Substitutions in a nanobody against a bacterial antibiotic biosynthesis monooxygenase

The target is a bacterial antibiotic biosynthesis monooxygenase: MYVVLAEFLVGAEHTVEFQARVVENAQKSKGHEPGCHQFDVAVAPGEPGRILLYELYDDRAAFDAHLKSPHFLAFDAVVKPWIVEKKVRTFQLVEPAGPQPET

The starting nanobody, numbered sequentially along its chain: QVQLVESGGGLVQAGGSLRLSCAASGFTFSIEEMAWYRQAPGKEREWVAAILTSNGITRYADSVKGRFTISRDNAKNTVYLQMNSLKPEDTAVYYCNVLAMTDPYTSKAYWGQGTQVTVSA

Modelled complex:
């Protein structure tokens, strides 16, 4: 499975609204994207403007589909002016608990 | 170092048009998004328009919809703001904002110095 780790630094005046918007996007991603299995939103302790997203997809193509989704595009357009810094890294999930079939 | 060079500001009569440009240079990796903000005297800086470079999606503040158009020249890493049907209320310093990659994983926001737009009655 394909892991996306995204970290945002958000302008201080927008942190509450950013958190609300990104939680909505996370819920829609899990609800509307068959290839999205996990979408967690975390906030750094004492730093309300530093947000971590842990996202889990079937594969790279499922992540590409997420990036084209209406809910992502709406979210992205609203929040992008509020972002000071963004870091995105991708990983291949190493099973033991994944959906991999036993053979 | 990413540098932003804004141009196209000036004095114009109400109902006139201006085209702002913001050329981005000095980046090592791609630009993800370009945007325009404005700040009138005694007011907070407000968002005007944005364009996502990966898919070309544009967004506009309600106050400028139908009058302003954001566009990008991919070859020049330049964003434009075509401002039509200008009103005295559009008078402000206009700022370019760019989200540009600094390494394969990290993007940072950069701000221009601003260009003055003055719309006379």
């Amino acid at each position: 499975m394909y892991v996306v780790l995204a970290e945002f630094l958000v302008g201080a005046e927008h942190t509450v609204e950013f958190q609300a918007r990104v939680v909505e996007n996370a819920q829609k991603s899990k609800g509307h994207e068959p290839g999205c299995h996990q979408f967690d939103v975390a906030v750094a302790p004492g730093e309300p403007g530093r947000i971590l997203l842990y996202e889990l997809y079937d594969d790279r193509a499922a992540f590409d589909a997420h990036l084209k989704s209406p809910h992502f595009l709406a979210f992205d357009a609203v929040v992008k002016p509020w972002i000071v810094e963004k870091k995105v890294r991708t990983f291949q999930l190493v099973e033991p608990a994944g959906p991999q079939p036993e053979t | 170092q990413v540098q932003l060079v804004e141009s196209g500001g000036g004095l114009v009569q109400a109902g006139g048009s201006l085209r702002l440009s913001c050329a981005a240079s000095g980046f090592t990796f791609s630009i993800e998004e370009m945007a325009w903000y404005r700040q009138a005297p005694g007011k907070e800086r407000e968002w005007v328009a944005a364009i996502l470079t990966s898919n070309g999606i544009t967004r506009y503040a309600d106050s400028v919809k139908g009058r302003f158009t954001i566009s990008r020249d991919n070859a020049k890493n330049t964003v434009y703001l075509q401002m039509n049907s200008l009103k005295p209320e559009d008078t402000a310093v206009y700022y370019c904002n760019v989200l540009a990659m600094t390494d394969p994983y990290t993007s940072k926001a950069y701000w221009g110095q601003g260009t003055q737009v003055t719309v006379s009655a």

All structures and binding effects here are computed predictions, not measurements.

(1) Q: Is predicted binding stronger or weaker with Leu52→Lys and Thr106→Gln in the nanobody? A: Weaker. Leu52, in CDR2, has no consistent target contact, while Thr106, in CDR3, rests against the target's Glu85 and Lys87. The mutant cannot be placed reliably on the target, and either substitution could be responsible. The starting design remains the current lead.

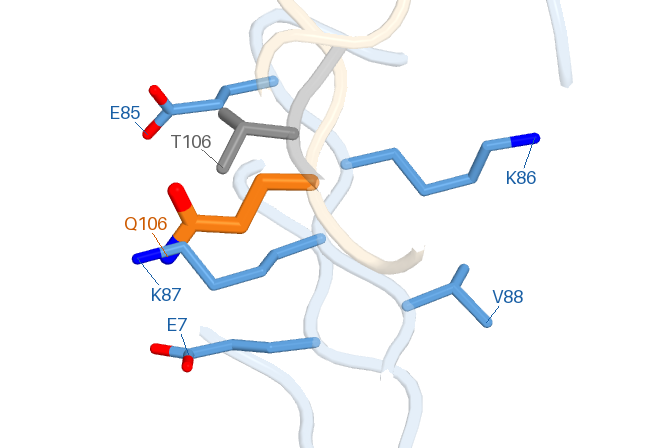
Thr106→Gln overlaid on the earlier pose near target Glu85 and Lys87, with the old side chain gray, the new one orange and target residues blue. In every panel, a dashed line is a polar contact in that particular model; only those that persist from model to model count as bonds in the text.

(2) Q: How does predicted binding shift, if at all, with Ala109→Ser? A: It stays about the same. This CDR3 residue forms a backbone hydrogen bond with Val84 in a target strand. Serine keeps the bond and also nestles against Val84, but the extra contact brings no clear benefit, so alanine stays.

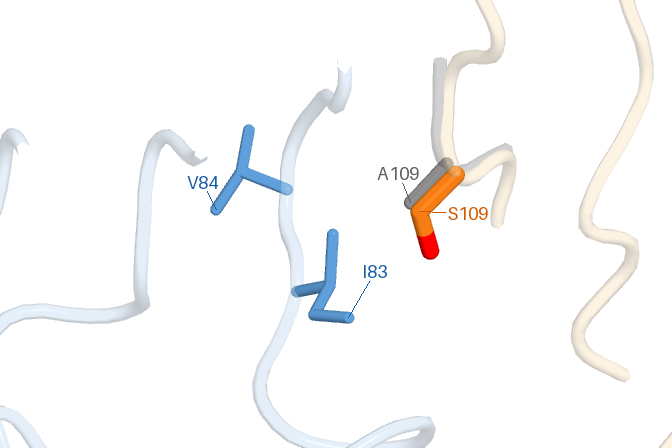
Ala109→Ser beside target Ile83 and Val84.

(3) Q: Does Ser107→Asp raise predicted binding? A: No, it lowers it. Ser107, in CDR3, pairs its backbone with that of target Lys86. An acid might look attractive next to a lysine, yet the mutant has no dependable pose. Aspartate is a poor strand former and may disturb the pairing.

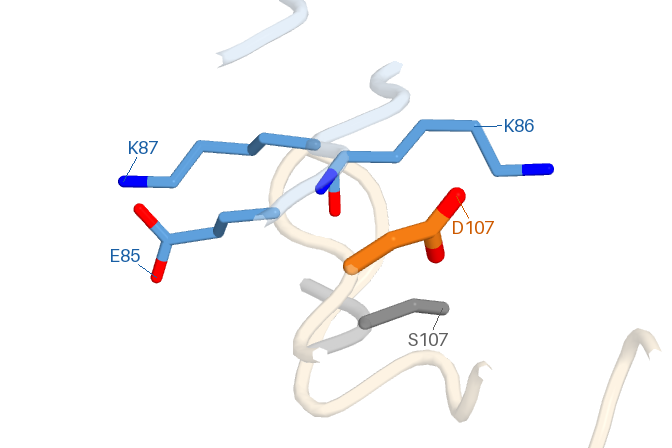
Ser107→Asp overlaid on the earlier pose, with target Glu85, Lys86 and Lys87.

(4) Q: What does Arg59→Leu do to complex formation? A: It is predicted to disfavour it. Arg59, in CDR2, only grazes the target's Ala74, but with leucine the nanobody's placement becomes uncertain. So faint a contact does not explain the loss.

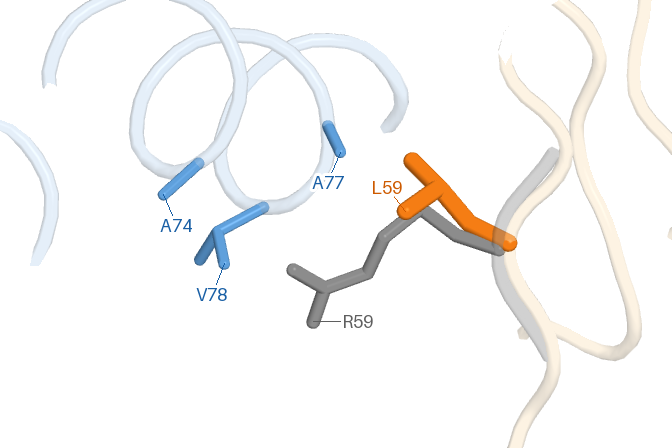
Arg59→Leu overlaid on the earlier pose, with target Ala74, Ala77 and Val78.

(5) Q: Is the Ser107→Asn mutant expected to bind more strongly or more weakly? A: More weakly. Serine's backbone bond to target Lys86 gives way to an unresolved binding arrangement. Asparagine is neutral and fares poorly just as aspartate does, which suggests a problem of size or backbone preference more than charge.

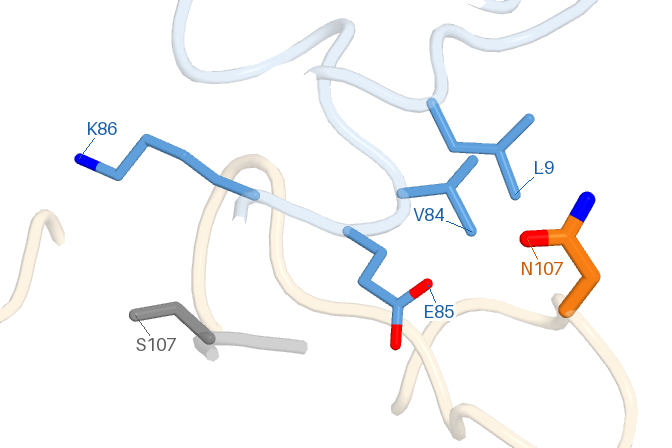
Ser107→Asn overlaid on the earlier pose, with target Leu9, Val84, Glu85 and Lys86.

(6) Q: Which way, if either, does Thr106→Val move modelled binding? A: Downward. Threonine lies against target Glu85 and Lys87, and the valine mutant finds no convincing fit. Valine has nearly the same shape, with a methyl in place of the hydroxyl, so polarity may matter beside these charged residues.

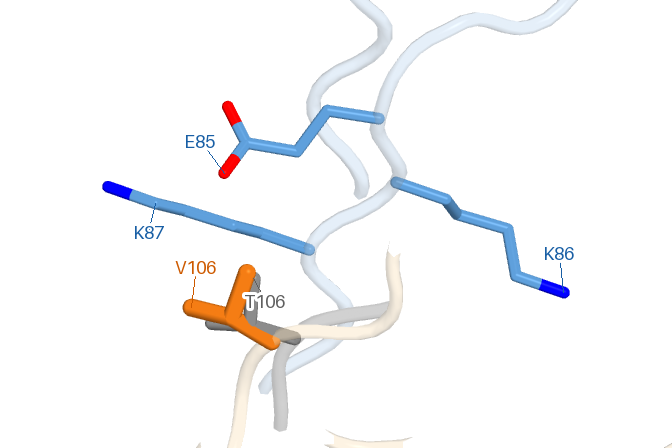
Thr106→Val beside target Glu85, Lys86 and Lys87.

(7) Q: Do Glu33→Gln and Ala109→Leu together raise predicted binding? A: No, they lower it. Glu33, in CDR1, leans on target Lys80 and forms a salt bridge with it, but also sits near the like-charged Asp76. Glutamine would remove both attraction and repulsion, while leucine adds bulk where Ala109 bonds to the backbone of target Val84. The resulting pose is uncertain, and the two effects cannot be separated.

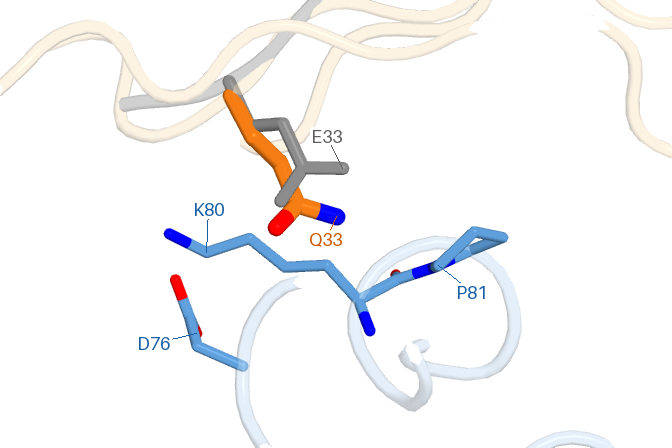
Glu33→Gln overlaid on the earlier pose, with target Asp76, Lys80 and Pro81.

(8) Q: How does Thr106→Phe affect complex formation? A: The complex is predicted to be less favoured. No reliable arrangement replaces threonine's contact with target Glu85 and Lys87. A large, nonpolar ring plausibly suits this charged stretch less well than a compact, polar side chain.

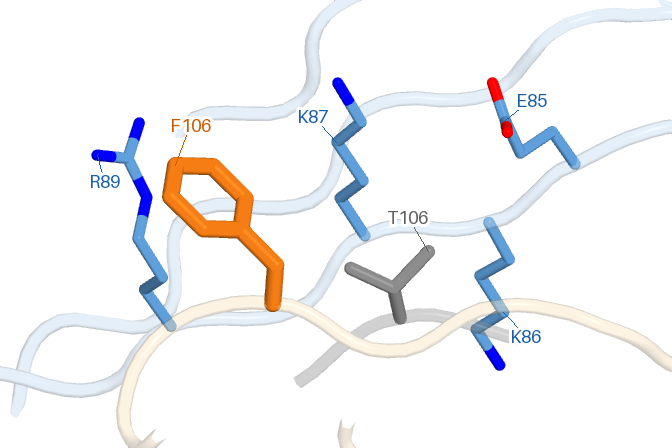
Thr106→Phe beside target Glu85, Lys86, Lys87 and Arg89.

(9) Q: Stronger or weaker: which describes predicted binding with Met101→Glu? A: Weaker. Met101 sits in CDR3 without a lasting target contact, and the mutant has no well-defined position on the target. The contacts offer no explanation, though the new charge might alter the loop's shape.

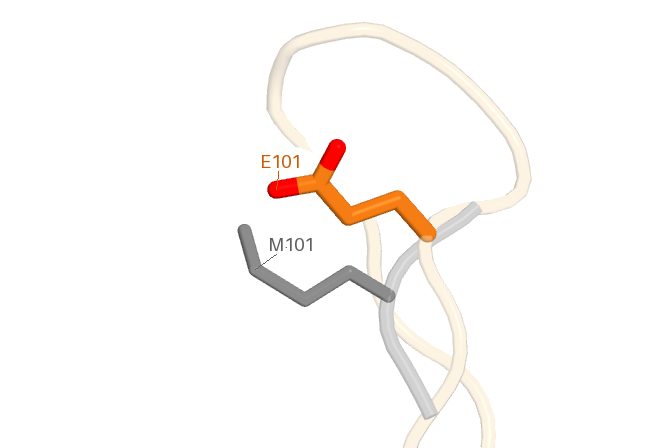
Met101→Glu, with no target residue close enough to be drawn.

(10) Q: How does computed binding shift, if at all, with Lys108→Arg? A: It shifts upward. Lys108, in CDR3, simply lies against target Glu85, whereas arginine forms a salt bridge with it. Both are positive, so the gain probably comes from the reach and geometry of arginine's flat guanidinium group, which pairs well with a carboxylate. This mutant becomes the current lead.

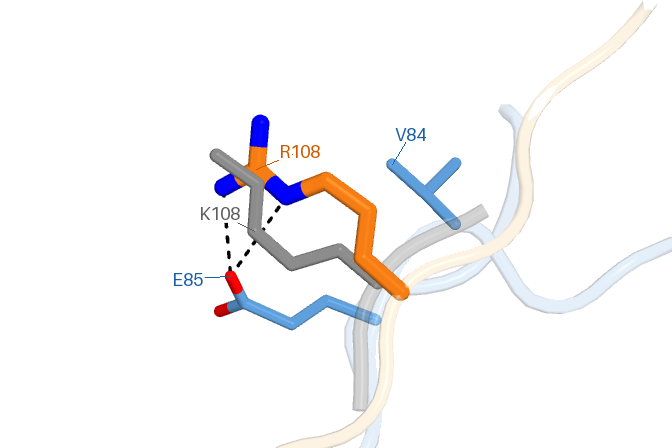
Lys108→Arg beside target Val84 and Glu85.

(11) Q: Does adding Ser107→Phe to the current lead raise predicted binding? A: No, it lowers it. Here Ser107 both touches target Lys86 and bonds to its backbone, while the mutant cannot be positioned with confidence. Acidic, neutral polar and aromatic replacements all lose ground, suggesting that this position needs to be small.

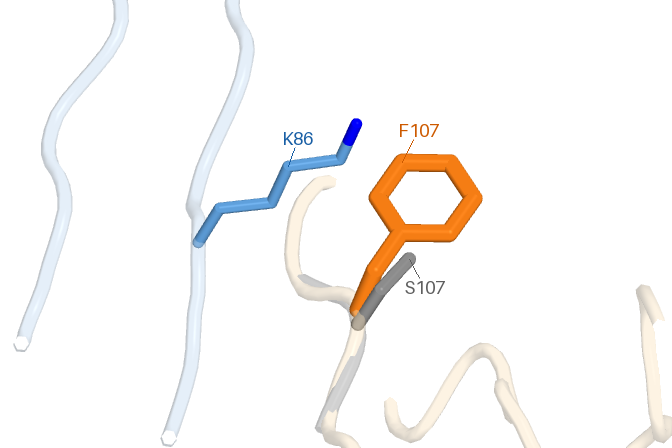
Ser107→Phe beside target Lys86.

(12) Q: What do Tyr105→Asn and Arg108→Leu together do to complex formation? A: They are predicted to disfavour it. In the current lead, CDR3's Tyr105 pairs backbones with target Val88 and rests on Arg89, and the binder's Arg108 bridges to target Glu85. The mutant adopts a different pose, with Asn105 hydrogen bonding to target Thr90, including backbone to backbone, and Leu108 against target Lys87. These contacts apparently fail to replace the old ones, though neither substitution can be singled out.

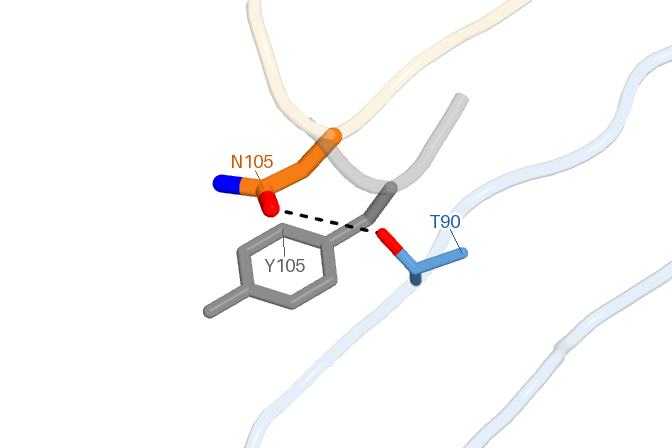
Tyr105→Asn near target Thr90, with the old binder overlaid on the new pose.

(13) Q: Is modelled binding stronger or weaker with Tyr105→Gln alone? A: Weaker, and the pose becomes doubtful. Glutamine could in principle make the same backbone bond to target Val88, so the loss points to the side chain. Tyrosine's ring probably gives target Arg89 a broad surface that a flexible amide cannot match.

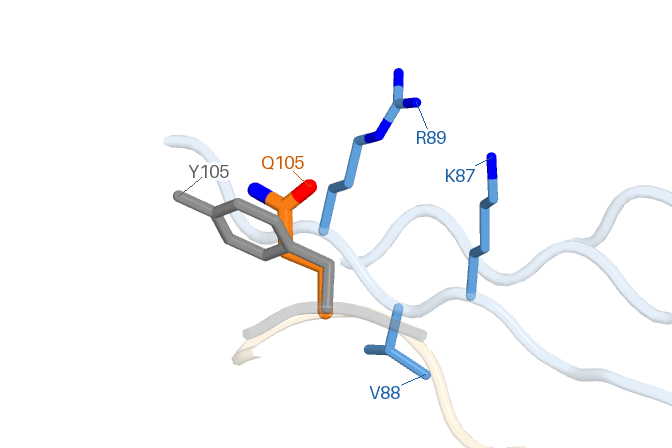
Tyr105→Gln beside target Lys87, Val88 and Arg89.

(14) Q: Does predicted binding shift with Leu99→Pro, and which way? A: It falls sharply. Leu99, near the start of CDR3, only brushes target Lys86 in the current lead, too little to explain such a drop. Proline restricts the backbone and removes its amide hydrogen, so it may distort the base of the loop. That would fit the mutant's lack of a credible pose.

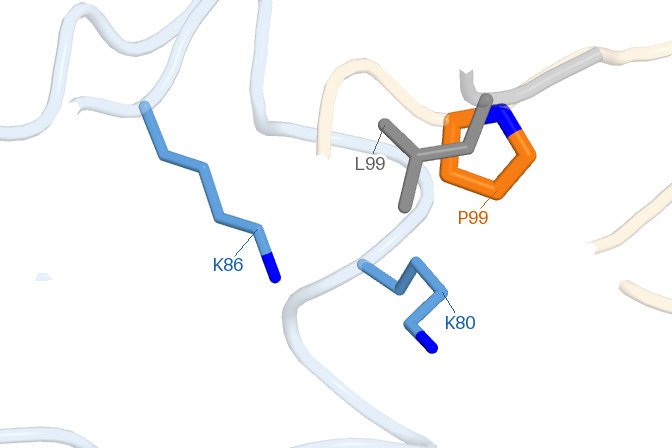
Leu99→Pro overlaid on the earlier pose, with target Lys80 and Lys86.

(15) Q: Does Arg108→Glu raise expected binding? A: No, it lowers it. The substitution replaces the salt-bridge partner of target Glu85 with another acid, and no trustworthy pose emerges. Lost attraction and new repulsion are the likely causes.

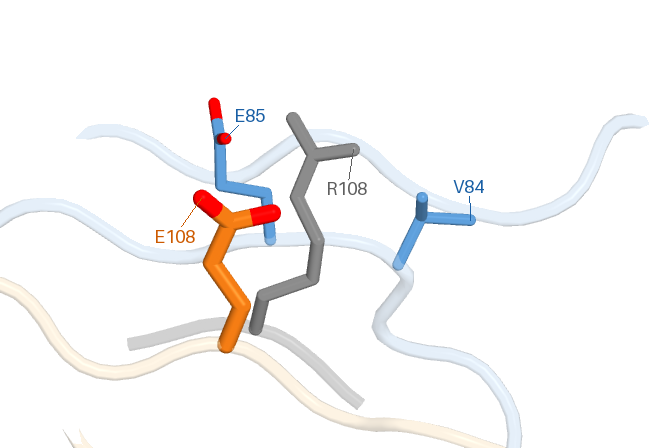
Arg108→Glu overlaid on the earlier pose, with target Val84 and Glu85.

(16) Q: How does complex formation respond to Thr106→Ile with Ser107→Phe? A: It is predicted to be strongly disfavoured. In the current lead, Thr106 touches target Glu85 and Ser107 pairs with target Lys86, but the mutant's placement is unclear. The drop exceeds that of Ser107→Phe alone, suggesting that isoleucine adds a cost, in keeping with the other replacements for Thr106.

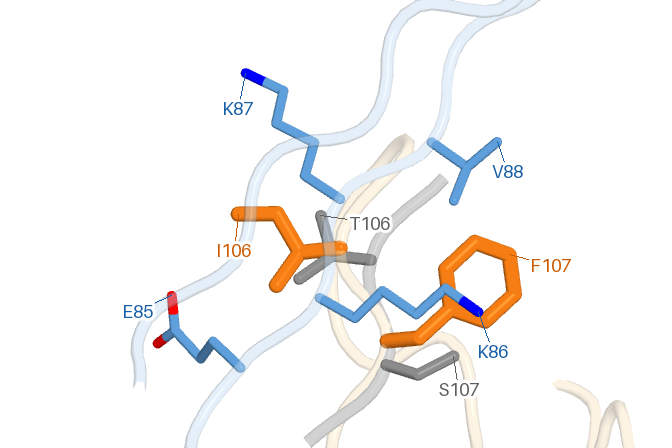
Thr106→Ile and Ser107→Phe beside target Glu85, Lys86, Lys87 and Val88.

(17) Q: Is predicted binding stronger or weaker with Ala109→Arg? A: Stronger. Arginine keeps the backbone bond to target Val84, lies along Pro81 and Val84, and hydrogen bonds to the target backbone at Lys80, Pro81 and Ile83. Helix ends often expose carbonyl oxygens, and a long, positive donor may reach them where serine cannot. The pose also shifts. The binder's Glu32 takes over the salt bridge to target Lys80 from Glu33, which now touches target Pro81. The binder's Tyr37 trades packing against that proline for a hydrogen bond to its backbone, and the binder's Trp111 no longer rests on it. This mutant, which retains Arg108, becomes the current lead.

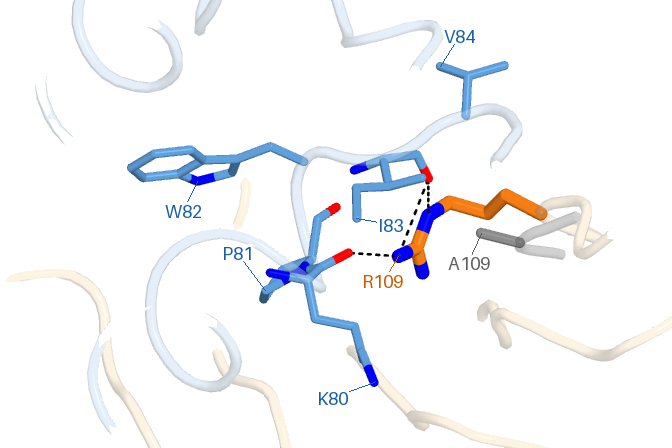
Ala109→Arg beside target Lys80, Pro81, Trp82, Ile83 and Val84.

(18) Q: How does modelled binding shift, if at all, with Ser30→Gly and Glu33→Asp? A: It shifts upward. Position 30, in CDR1, has no persistent target contact before or after. The shorter Asp33 stays against target Lys80 but gives up Pro81. Elsewhere, framework Arg45 gains a salt bridge with target Glu13, and the binder's Ser107 loses its packing against target Lys86 while keeping the backbone bond. The nanobody may settle more comfortably, but neither substitution can take the credit alone. Both are carried forward.

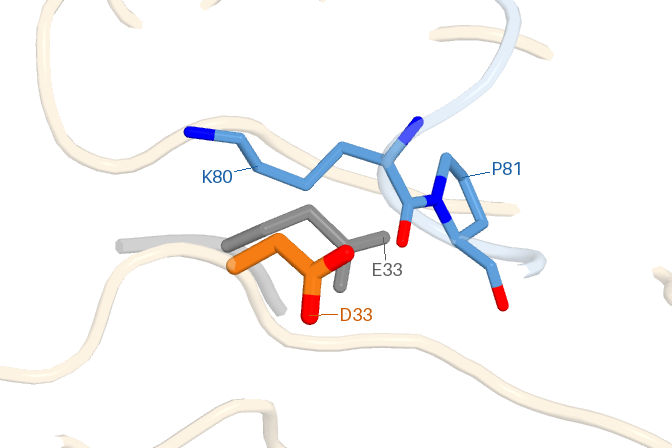
Glu33→Asp beside target Lys80 and Pro81.

The best design overall combines Ser30→Gly, Glu33→Asp, Lys108→Arg and Ala109→Arg. It is predicted to bind far better than the starting nanobody, with a confidently modelled interface.

Its sequence: QVQLVESGGGLVQAGGSLRLSCAASGFTFGIEDMAWYRQAPGKEREWVAAILTSNGITRYADSVKGRFTISRDNAKNTVYLQMNSLKPEDTAVYYCNVLAMTDPYTSRRYWGQGTQVTVSA

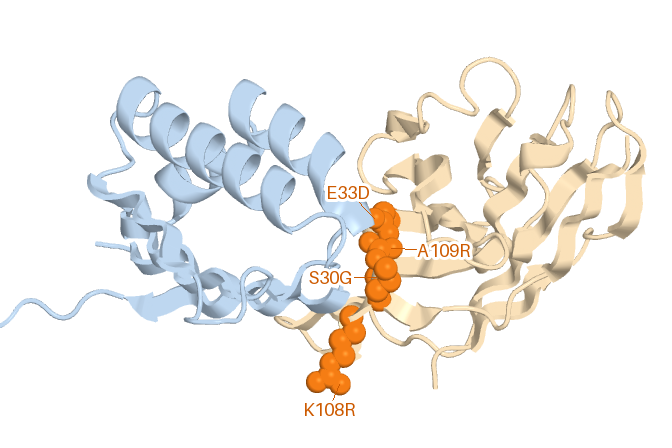
The whole final complex, with the target pale blue, the binder pale orange and the side chains that differ from the start as orange spheres.

So what does this target want? The predictions favour a CDR3 that runs alongside the target strand from Val84 to Arg89, with binder positions 105, 107 and 109 bonding backbone to backbone with target Val88, Lys86 and Val84. Along this stretch they prefer an aromatic tyrosine at 105, a compact, polar threonine at 106 and a small serine at 107. Arginine suits both 108, where it meets target Glu85, and 109, where it reaches the target backbone around the helix end.

Around that core, the favoured design sets its acidic Glu32 and Asp33 by target Lys80, with Glu32 also bridging to target Lys86. Its Tyr37, Trp47 and Ala50 surround target Pro81, its Leu52 and Arg59 cover target Ala77, its Leu99 lies against target Lys80 and Ile83, and its Arg45 pairs with target Glu13.

The predictions argue against amides at binder position 105, nonpolar residues at 106, larger ones at 107, an acid at 108 and especially proline at 99. They also favour keeping the binder's Arg59 and Met101, a reminder that a residue with little target contact is not necessarily free to change.